Fitting a helical minibinder to a periplasmic protein from Moritella

How do two helices hold on to a surface made mostly of loops? Our site, on a periplasmic protein from Moritella, mixes greasy side chains with polar backbone, and a binder has to compete with water for whatever it covers.

Here is the target: MSKWLTAGVSIISIAAVGYFNVFYQPQQDLNRIQFPLQQDCRVNQQECQVQLTPDQTISLSITPFNAKPMTPLSVNLNGTKIDNASISINGVNMTMPGFPTSLKAIKKDKYQAETALAICILGEMLWQADLTVTVAGQPYLIPFQFTTTTH

And here is the starting minibinder, 72 residues long: SNAEMRRIVKRIYESLMMASMQMIHQLMRDIREAEEEGDKEAEREARAKKEDIKVMQFTLQAEYLRLMAALA

Structure prediction before any mutation:
């Protein structure tokens, strides 16, 4: 198949994805607790812990630590009583849209998703990872930030 | 107006980048599967396609920045 036909198929696929995103409306979650931006910890440099309640703590990491863009990444979530979780990683200093990716249970109290990050043409990218997690029936939204470089 | 055009360009750019990342995610799955099966030809093909998508993403970013500057 020629390069131009392959490019044409890619553009049509993008339009189809955009169409489905417009018509799929997520259920409104009126009791979701919004956490402040977790500014003190970079998830791609260490495991970052968040205390949701006095007796409920979760942790998030993106590994391998300090990985280059366009390489396989694992999003790792630990915590007890997690009902479901998803993550969306979006660009802050340049528009880089992400889509929600479900974290799958890989063993007790551990959830994981595979992902990758685009290379920013400007050389350095500030990302925001929005973790949506339901713990013991209570939904939470917890934002994290981290950076990647092309070098 | 320039404001309306900036919104349209941004929406188109976001859709194209999102779809390109979905293609990257699929290609990374394809690479993992090829590695597990020992199919080096399939692995090489998937890695080449991933590189083509990277080049397309740089082109999209460059065009987006140029258009947004022109519409500022």
């Amino acid at each position: 198949m020629s390069k131009w036909l392959t490019a044409g198929v890619s553009i049509i696929s993008i339009a189809a994805v955009g169409y489905f995103n417009v018509f799929y409306q997520p259920q409104q979650d009126l009791n979701r607790i919004q956490f402040p931006l977790q500014q003190d910890c970079r998830v791609n440099q260490q495991e970052c812990q968040v205390q949701l309640t006095p007796d409920q703590t979760i942790s998030l990491s993106i590994t391998p630590f300090n990985a280059k863009p366009m390489t396989p990444l694992s999003v790792n979530l630990n915590g007890t009583k997690i009902d479901n979780a998803s993550i969306s990683i979006n660009g802050v200093n340049m528009t880089m849209p992400g889509f929600p990716t479900s974290l799958k249970a890989i063993k007790k109290d551990k959830y994981q998703a595979e992902t990758a990050l685009a290379i920013c043409i400007l050389g350095e990218m500030l990302w925001q990872a929005d973790l949506t997690v339901t713990v013991a029936g209570q939904p939470y939204l917890i934002p994290f930030q981290f950076t990647t470089t092309t070098h | 107006s320039n404001a309306e055009m900036r919104r349209i360009v941004k929406r188109i750019y976001e859709s194209l980048m999102m779809a390109s990342m979905q293609m990257i995610h699929q290609l990374m799955r394809d690479i993992r599967e090829a590695e597990e099966e020992g199919d080096k030809e399939a692995e090489r093909e998937a890695r080449a396609k991933k590189e083509d998508i990277k080049v397309m993403q740089f082109t999209l970013q460059a065009e987006y920045l140029r258009l947004m500057a022109a519409l500022a």

All the structures and binding outcomes I describe are computed, and none has been measured. Each candidate makes one or more substitutions in the best binder so far, which I call the running best.

We begin with Gln61Leu, on the binder's second helix. The glutamine lies against target Met94, Met96 and Ile121, and hydrogen-bonds to the backbone of target Ile119 and Ile121. If I had to sum up the prediction in a word, it'd be worse, and by a lot. The variant cannot be placed reliably on the target. Leucine's side chain makes no hydrogen bonds, so it probably leaves that backbone without a partner.

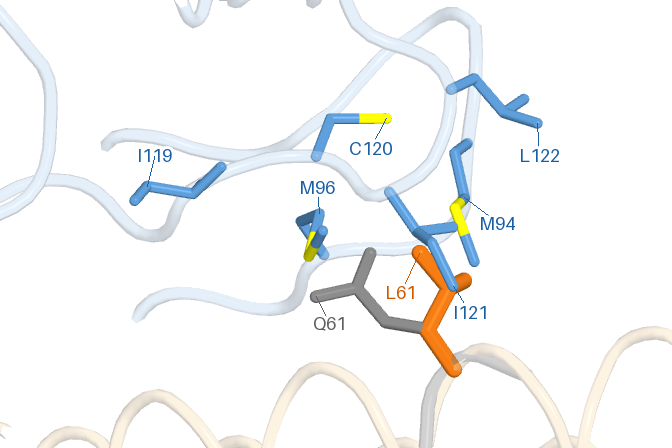
Gln61Leu, laid onto the earlier pose, with the old side chain gray, the new one orange, and target residues including Met94, Ile119 and Ile121 blue. Here and below, any dashes link polar atoms that lie close in one sampled model; the text follows the consensus of the predictions, so the two can differ.

Next is Met21Gln/His25Leu/Gln61Asn. Besides that same glutamine, it replaces a methionine touching target Ala116 and Ala118, and a histidine touching target Phe99 and Thr115. The way I see it, this is a loss for predicted binding. Gln21 gains a hydrogen bond to the backbone of target Ala116, and Leu25 meets target Thr115 and Ala116. Asn61 keeps the bond to target Ile121 but loses Ile119 and Met96. Its shorter reach may be responsible, though three simultaneous changes leave that open.

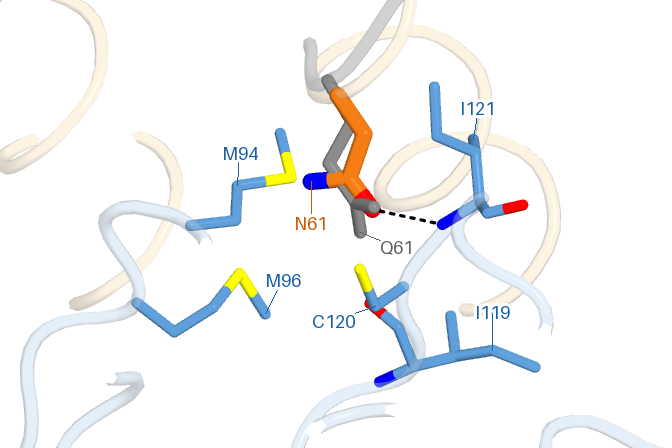
Gln61Asn beside target Met94, Met96, Ile119 and Ile121.

Lys50Ile replaces a second-helix lysine that hydrogen-bonds to the backbone of target Met70. Introduced into the running best, it produces no net change in modelled binding. The isoleucine only grazes that methionine, so the bond seems dispensable.

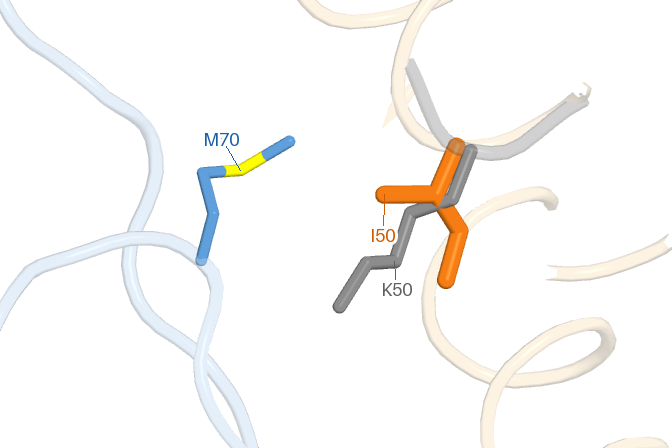
Lys50Ile beside target Met70.

Gln61Arg returns to the glutamine that bridges target Ile119 and Ile121. This variant's predicted binding is far weaker than that of the running best. No trustworthy bound arrangement emerges. Arginine can donate hydrogen bonds, but I suspect its long, charged side chain cannot stand in for an amide that both donates and accepts.

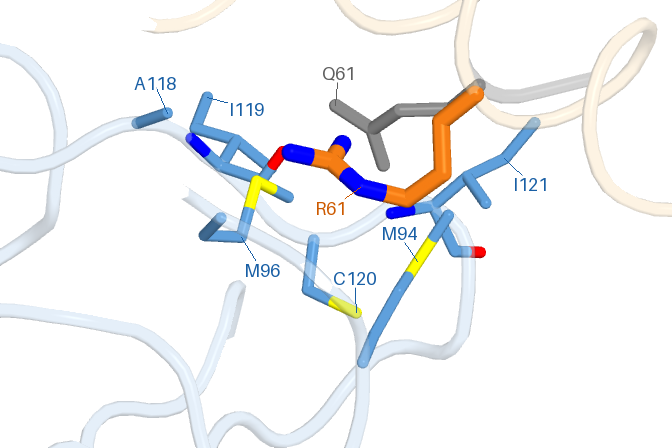
Gln61Arg, laid onto the earlier pose, near target Met94, Met96, Ile119 and Ile121.

One turn away, Gln57Ile changes a residue that only brushes target Met70 and Ala118. In summary, computed binding moves in neither direction. Ile57 settles against target Met70, while binder His25 picks up target Ala116 and binder Met17 loses target Pro97. These small shifts may cancel, and the starting design remains our running best.

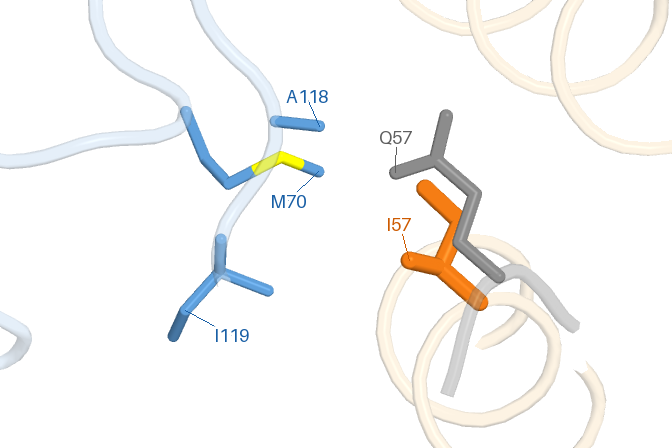
Gln57Ile with target Met70, Ala118 and Ile119.

Now take His25Leu alone, on the first helix, where the histidine rests on target Phe99 and Thr115. In a word, the prediction is better, and we carry it forward. Leucine contacts target Thr115 and Ala116, where a strand gives way to a loop, and it probably costs less to bury there than a polar ring. This also suggests that the earlier triple suffered from one or both of its other substitutions.

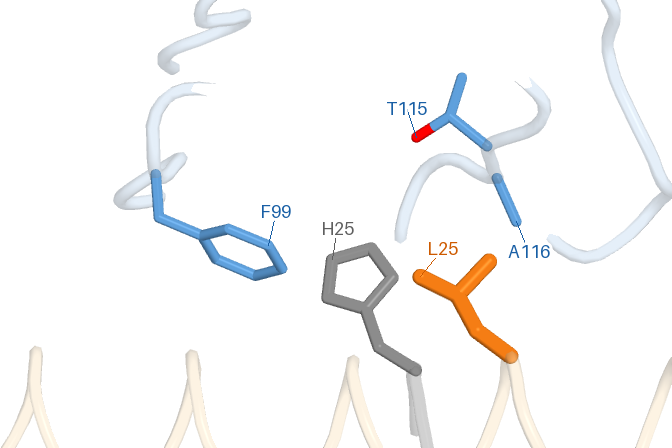
His25Leu with target Phe99, Thr115 and Ala116.

Met28Tyr alters a first-helix methionine nestled among target Met70, Thr71, Pro72 and Ala116. As I read it, this is a loss for modelled binding. Yet the tyrosine hydrogen-bonds to the backbone of target Met70 and Thr71, and binder Arg32 gains a salt bridge to target Glu114. The contacts don't explain the result, though a rigid ring may be awkward to accommodate here.

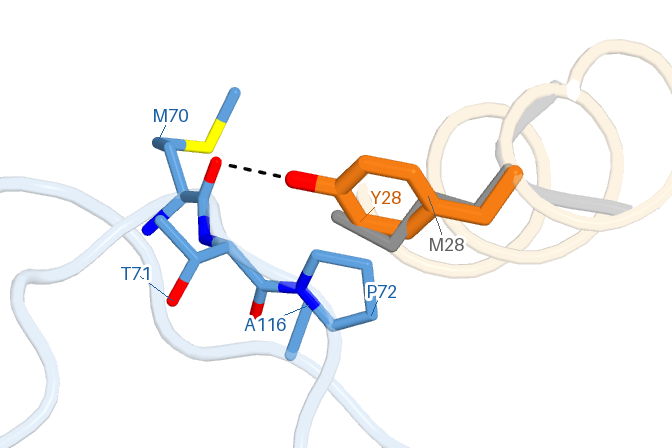
Met28Tyr, with the old binder laid onto the new pose, near target Met70, Thr71, Pro72 and Ala116.

Ser15Asn changes a first-helix residue with no lasting target contact. Put into the running best, it leaves predicted binding about where it was. The asparagine finds no steady partner either. Binder Arg32 again pairs with target Glu114, to no evident benefit.

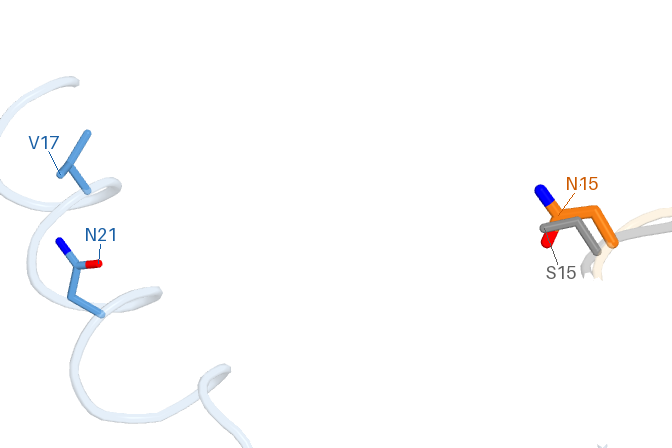
Ser15Asn with target Val17 and Asn21.

Consider Tyr13Thr/Ile24Leu/Lys50Tyr. The binder's Tyr13 leans on target Thr95 and hydrogen-bonds to its backbone, while the other two residues contact target Met70. Here the computed binding is far weaker than that of the running best. Leu24 and Tyr50 preserve their predecessors' contacts, but Thr13 loses hold of the target. Elsewhere, binder Lys54 loses target Ile119, while binder Gln61 and Tyr64 gain target Cys120 and Met94, respectively. Removing Tyr13 is my leading suspect, although it isn't tested alone.

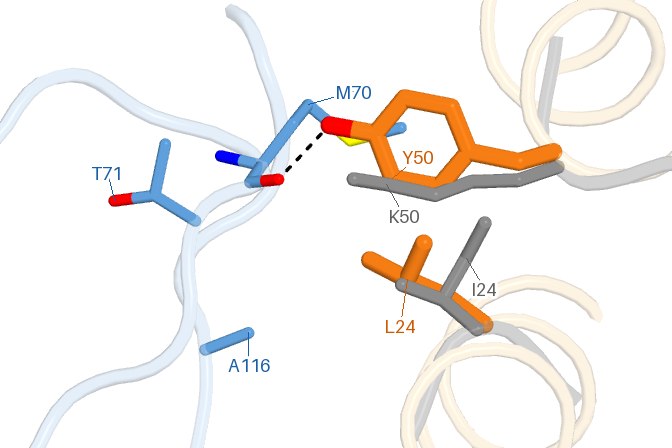
Lys50Tyr and Ile24Leu with target Met70, Thr71 and Ala116.

Gln61Met puts a side chain of similar length in place of the amide bonded to target Ile119 and Ile121. The direction for predicted binding is steeply downward. Methionine still touches target Met94, Met96 and Ile121, and the binder's Arg32 salt bridge appears, but both backbone hydrogen bonds are gone. Since the packing survives, I infer that those bonds are what make glutamine so valuable. Covering a backbone group takes away its water, and methionine offers little in return.

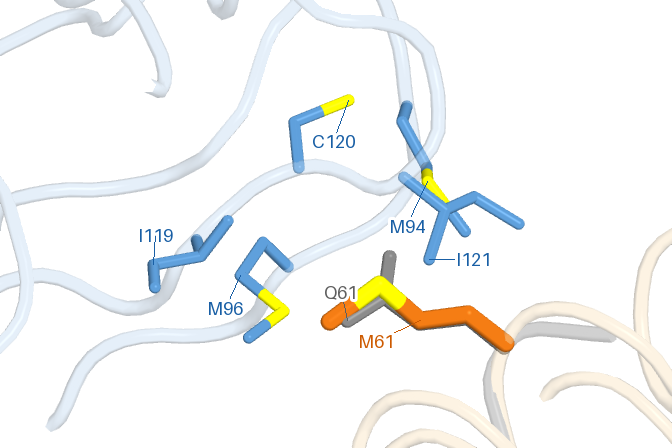
Gln61Met among target Met94, Met96, Ile119 and Ile121.

Asp52Met removes a charge from a second-helix position that has no steady partner on the target. My one word for this prediction is neutral. The methionine doesn't engage the target either, presumably because it lies outside the interface.

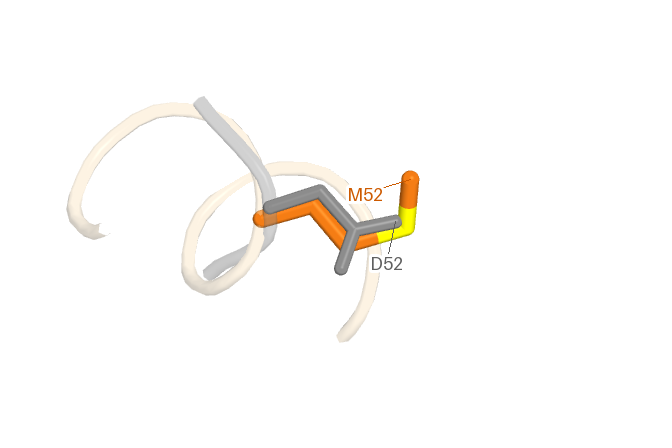
Asp52Met, with no target residue close enough to draw.

Phe58Leu replaces a second-helix ring lying across target Ile119 and Ile121. The way I see it, this is a gain for predicted binding, and it joins His25Leu in the running best. Leucine keeps both contacts, and its smaller side chain may fit more comfortably against the branched isoleucines. Binder Arg32 also bridges to target Glu114, but we have seen that accompany losses, so I hesitate to credit it.

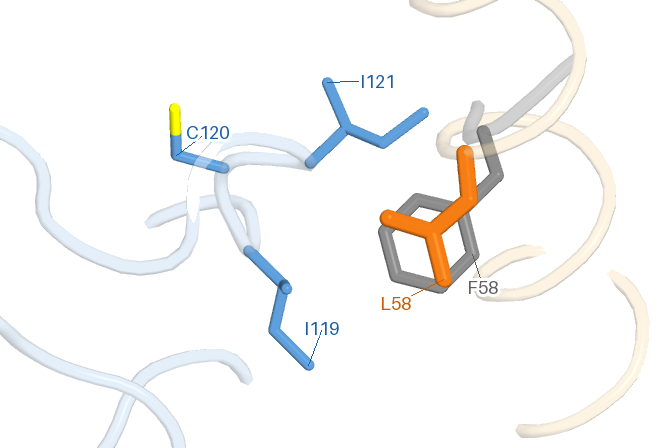
Phe58Leu against target Ile119, Cys120 and Ile121.

In Arg11Gln/Ala62Ser/Leu65His, the original arginine has no stable target contact, the alanine skims target Ile121, and the leucine rests on target Met94. Introduced into the running best, the trio produces a loss in modelled binding. Gln11 and Ser62 behave much like the residues they replace, whereas His65 loses target Met94. Giving up that hydrophobic contact is a plausible cause, though the other changes may contribute.

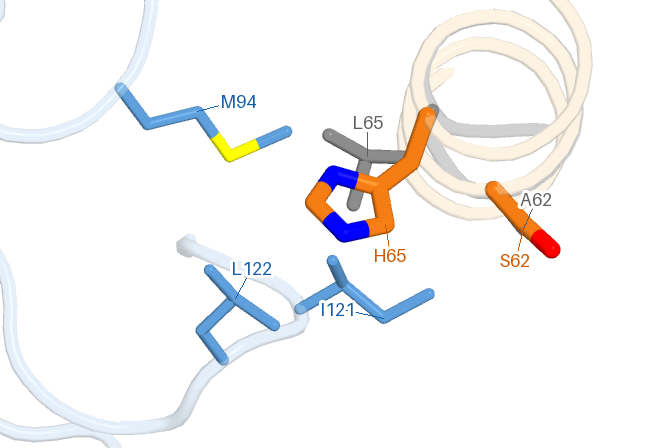
Leu65His and Ala62Ser near target Met94, Ile121 and Leu122.

Met18Leu/Ile24Leu/Met28Leu runs along the first helix. Met18 touches target Pro97 and Phe99, Ile24 touches target Met70, and Met28 sits among target Met70, Thr71, Pro72 and Ala116. This variant's expected binding is stronger than that of the running best, so all three are carried forward. Leu18 adds target Gly98, Leu24 stays on target Met70, and Leu28 keeps only target Thr71 and Pro72. On the other helix, binder Lys50 leans against target Met70, and binder Gln57 contacts target Ala118 and hydrogen-bonds to the backbone of target Ile119. Leucine favors helices and has less flexibility to lose than methionine, so the set may seat the whole binder better, but I can't credit any one member.

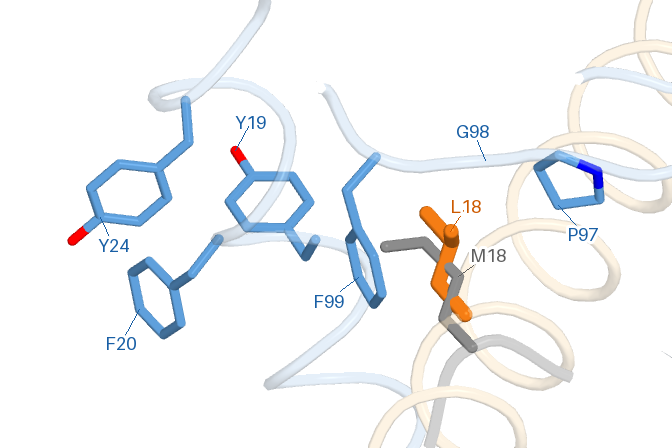
Met18Leu with target residues including Pro97, Gly98 and Phe99.

Glu14Ile replaces a first-helix glutamate lying against target Thr95 and Pro97. The summary for computed binding is no real movement, so the glutamate stays. Isoleucine touches the same residues, which suggests that this contact doesn't depend on charge. Binder Tyr64 loses target Thr95 without apparent cost.

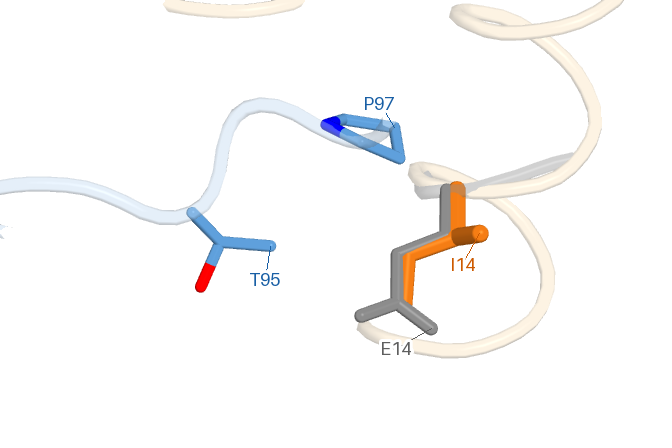
Glu14Ile beside target Thr95 and Pro97.

Tyr13Arg/Leu16His/Ala62Arg changes the tyrosine bonded to target Thr95, a leucine with no persistent target contact, and the alanine at the edge of target Ile121. Summed up briefly, the prediction is much worse. There is no dependable bound structure from which to read contacts. Losing Tyr13 again fits my earlier suspicion, but a bulky Arg62 could crowd the interface, and His16 could unsettle the binder's own fold.

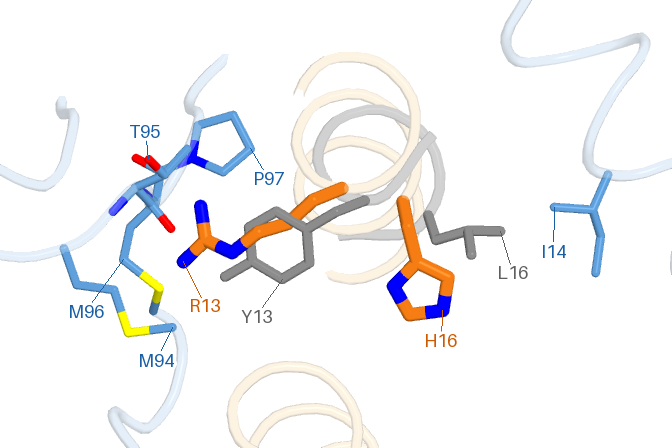
Leu16His and Tyr13Arg, laid onto the earlier pose, near target Met94, Thr95, Met96 and Pro97.

The best design overall therefore carries Met18Leu/Ile24Leu/His25Leu/Met28Leu/Phe58Leu. It is predicted to bind far better than the start, with a confidently modelled interface.

Its sequence is: SNAEMRRIVKRIYESLMLASMQMLLQLLRDIREAEEEGDKEAEREARAKKEDIKVMQLTLQAEYLRLMAALA

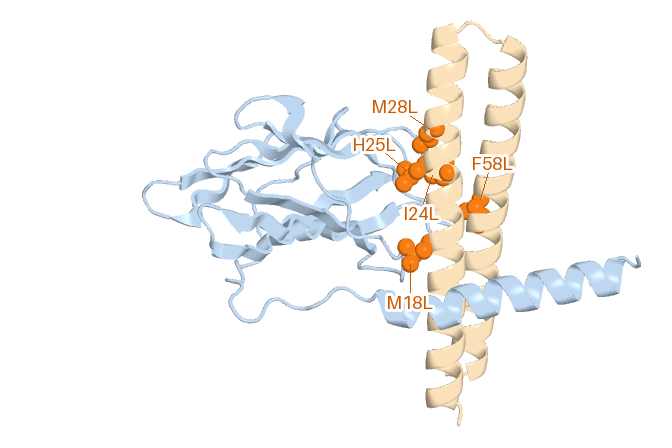
The whole final complex, with the target pale blue, the binder pale orange, and side chains that differ from the start as orange spheres.

So what does this target want? Above all, the predictions favor glutamine at binder position 61, hydrogen-bonded to the backbone of target Ile119 and Ile121. They also appear to favor Tyr13 against target Thr95 and Leu65 against target Met94, though that evidence comes only from combined substitutions.

Around those contacts, they favor medium-sized aliphatic side chains: leucine at binder position 25 against target Thr115 and Ala116, leucine at 58 against the target's two isoleucines, and leucines at 18, 24 and 28 as a group. Binder positions 14, 15, 50, 52 and 57 each tolerate the single substitution tried. The predictions argue against replacing binder Gln61, against tyrosine at 28, and against assuming that an added hydrogen bond or salt bridge makes a better design.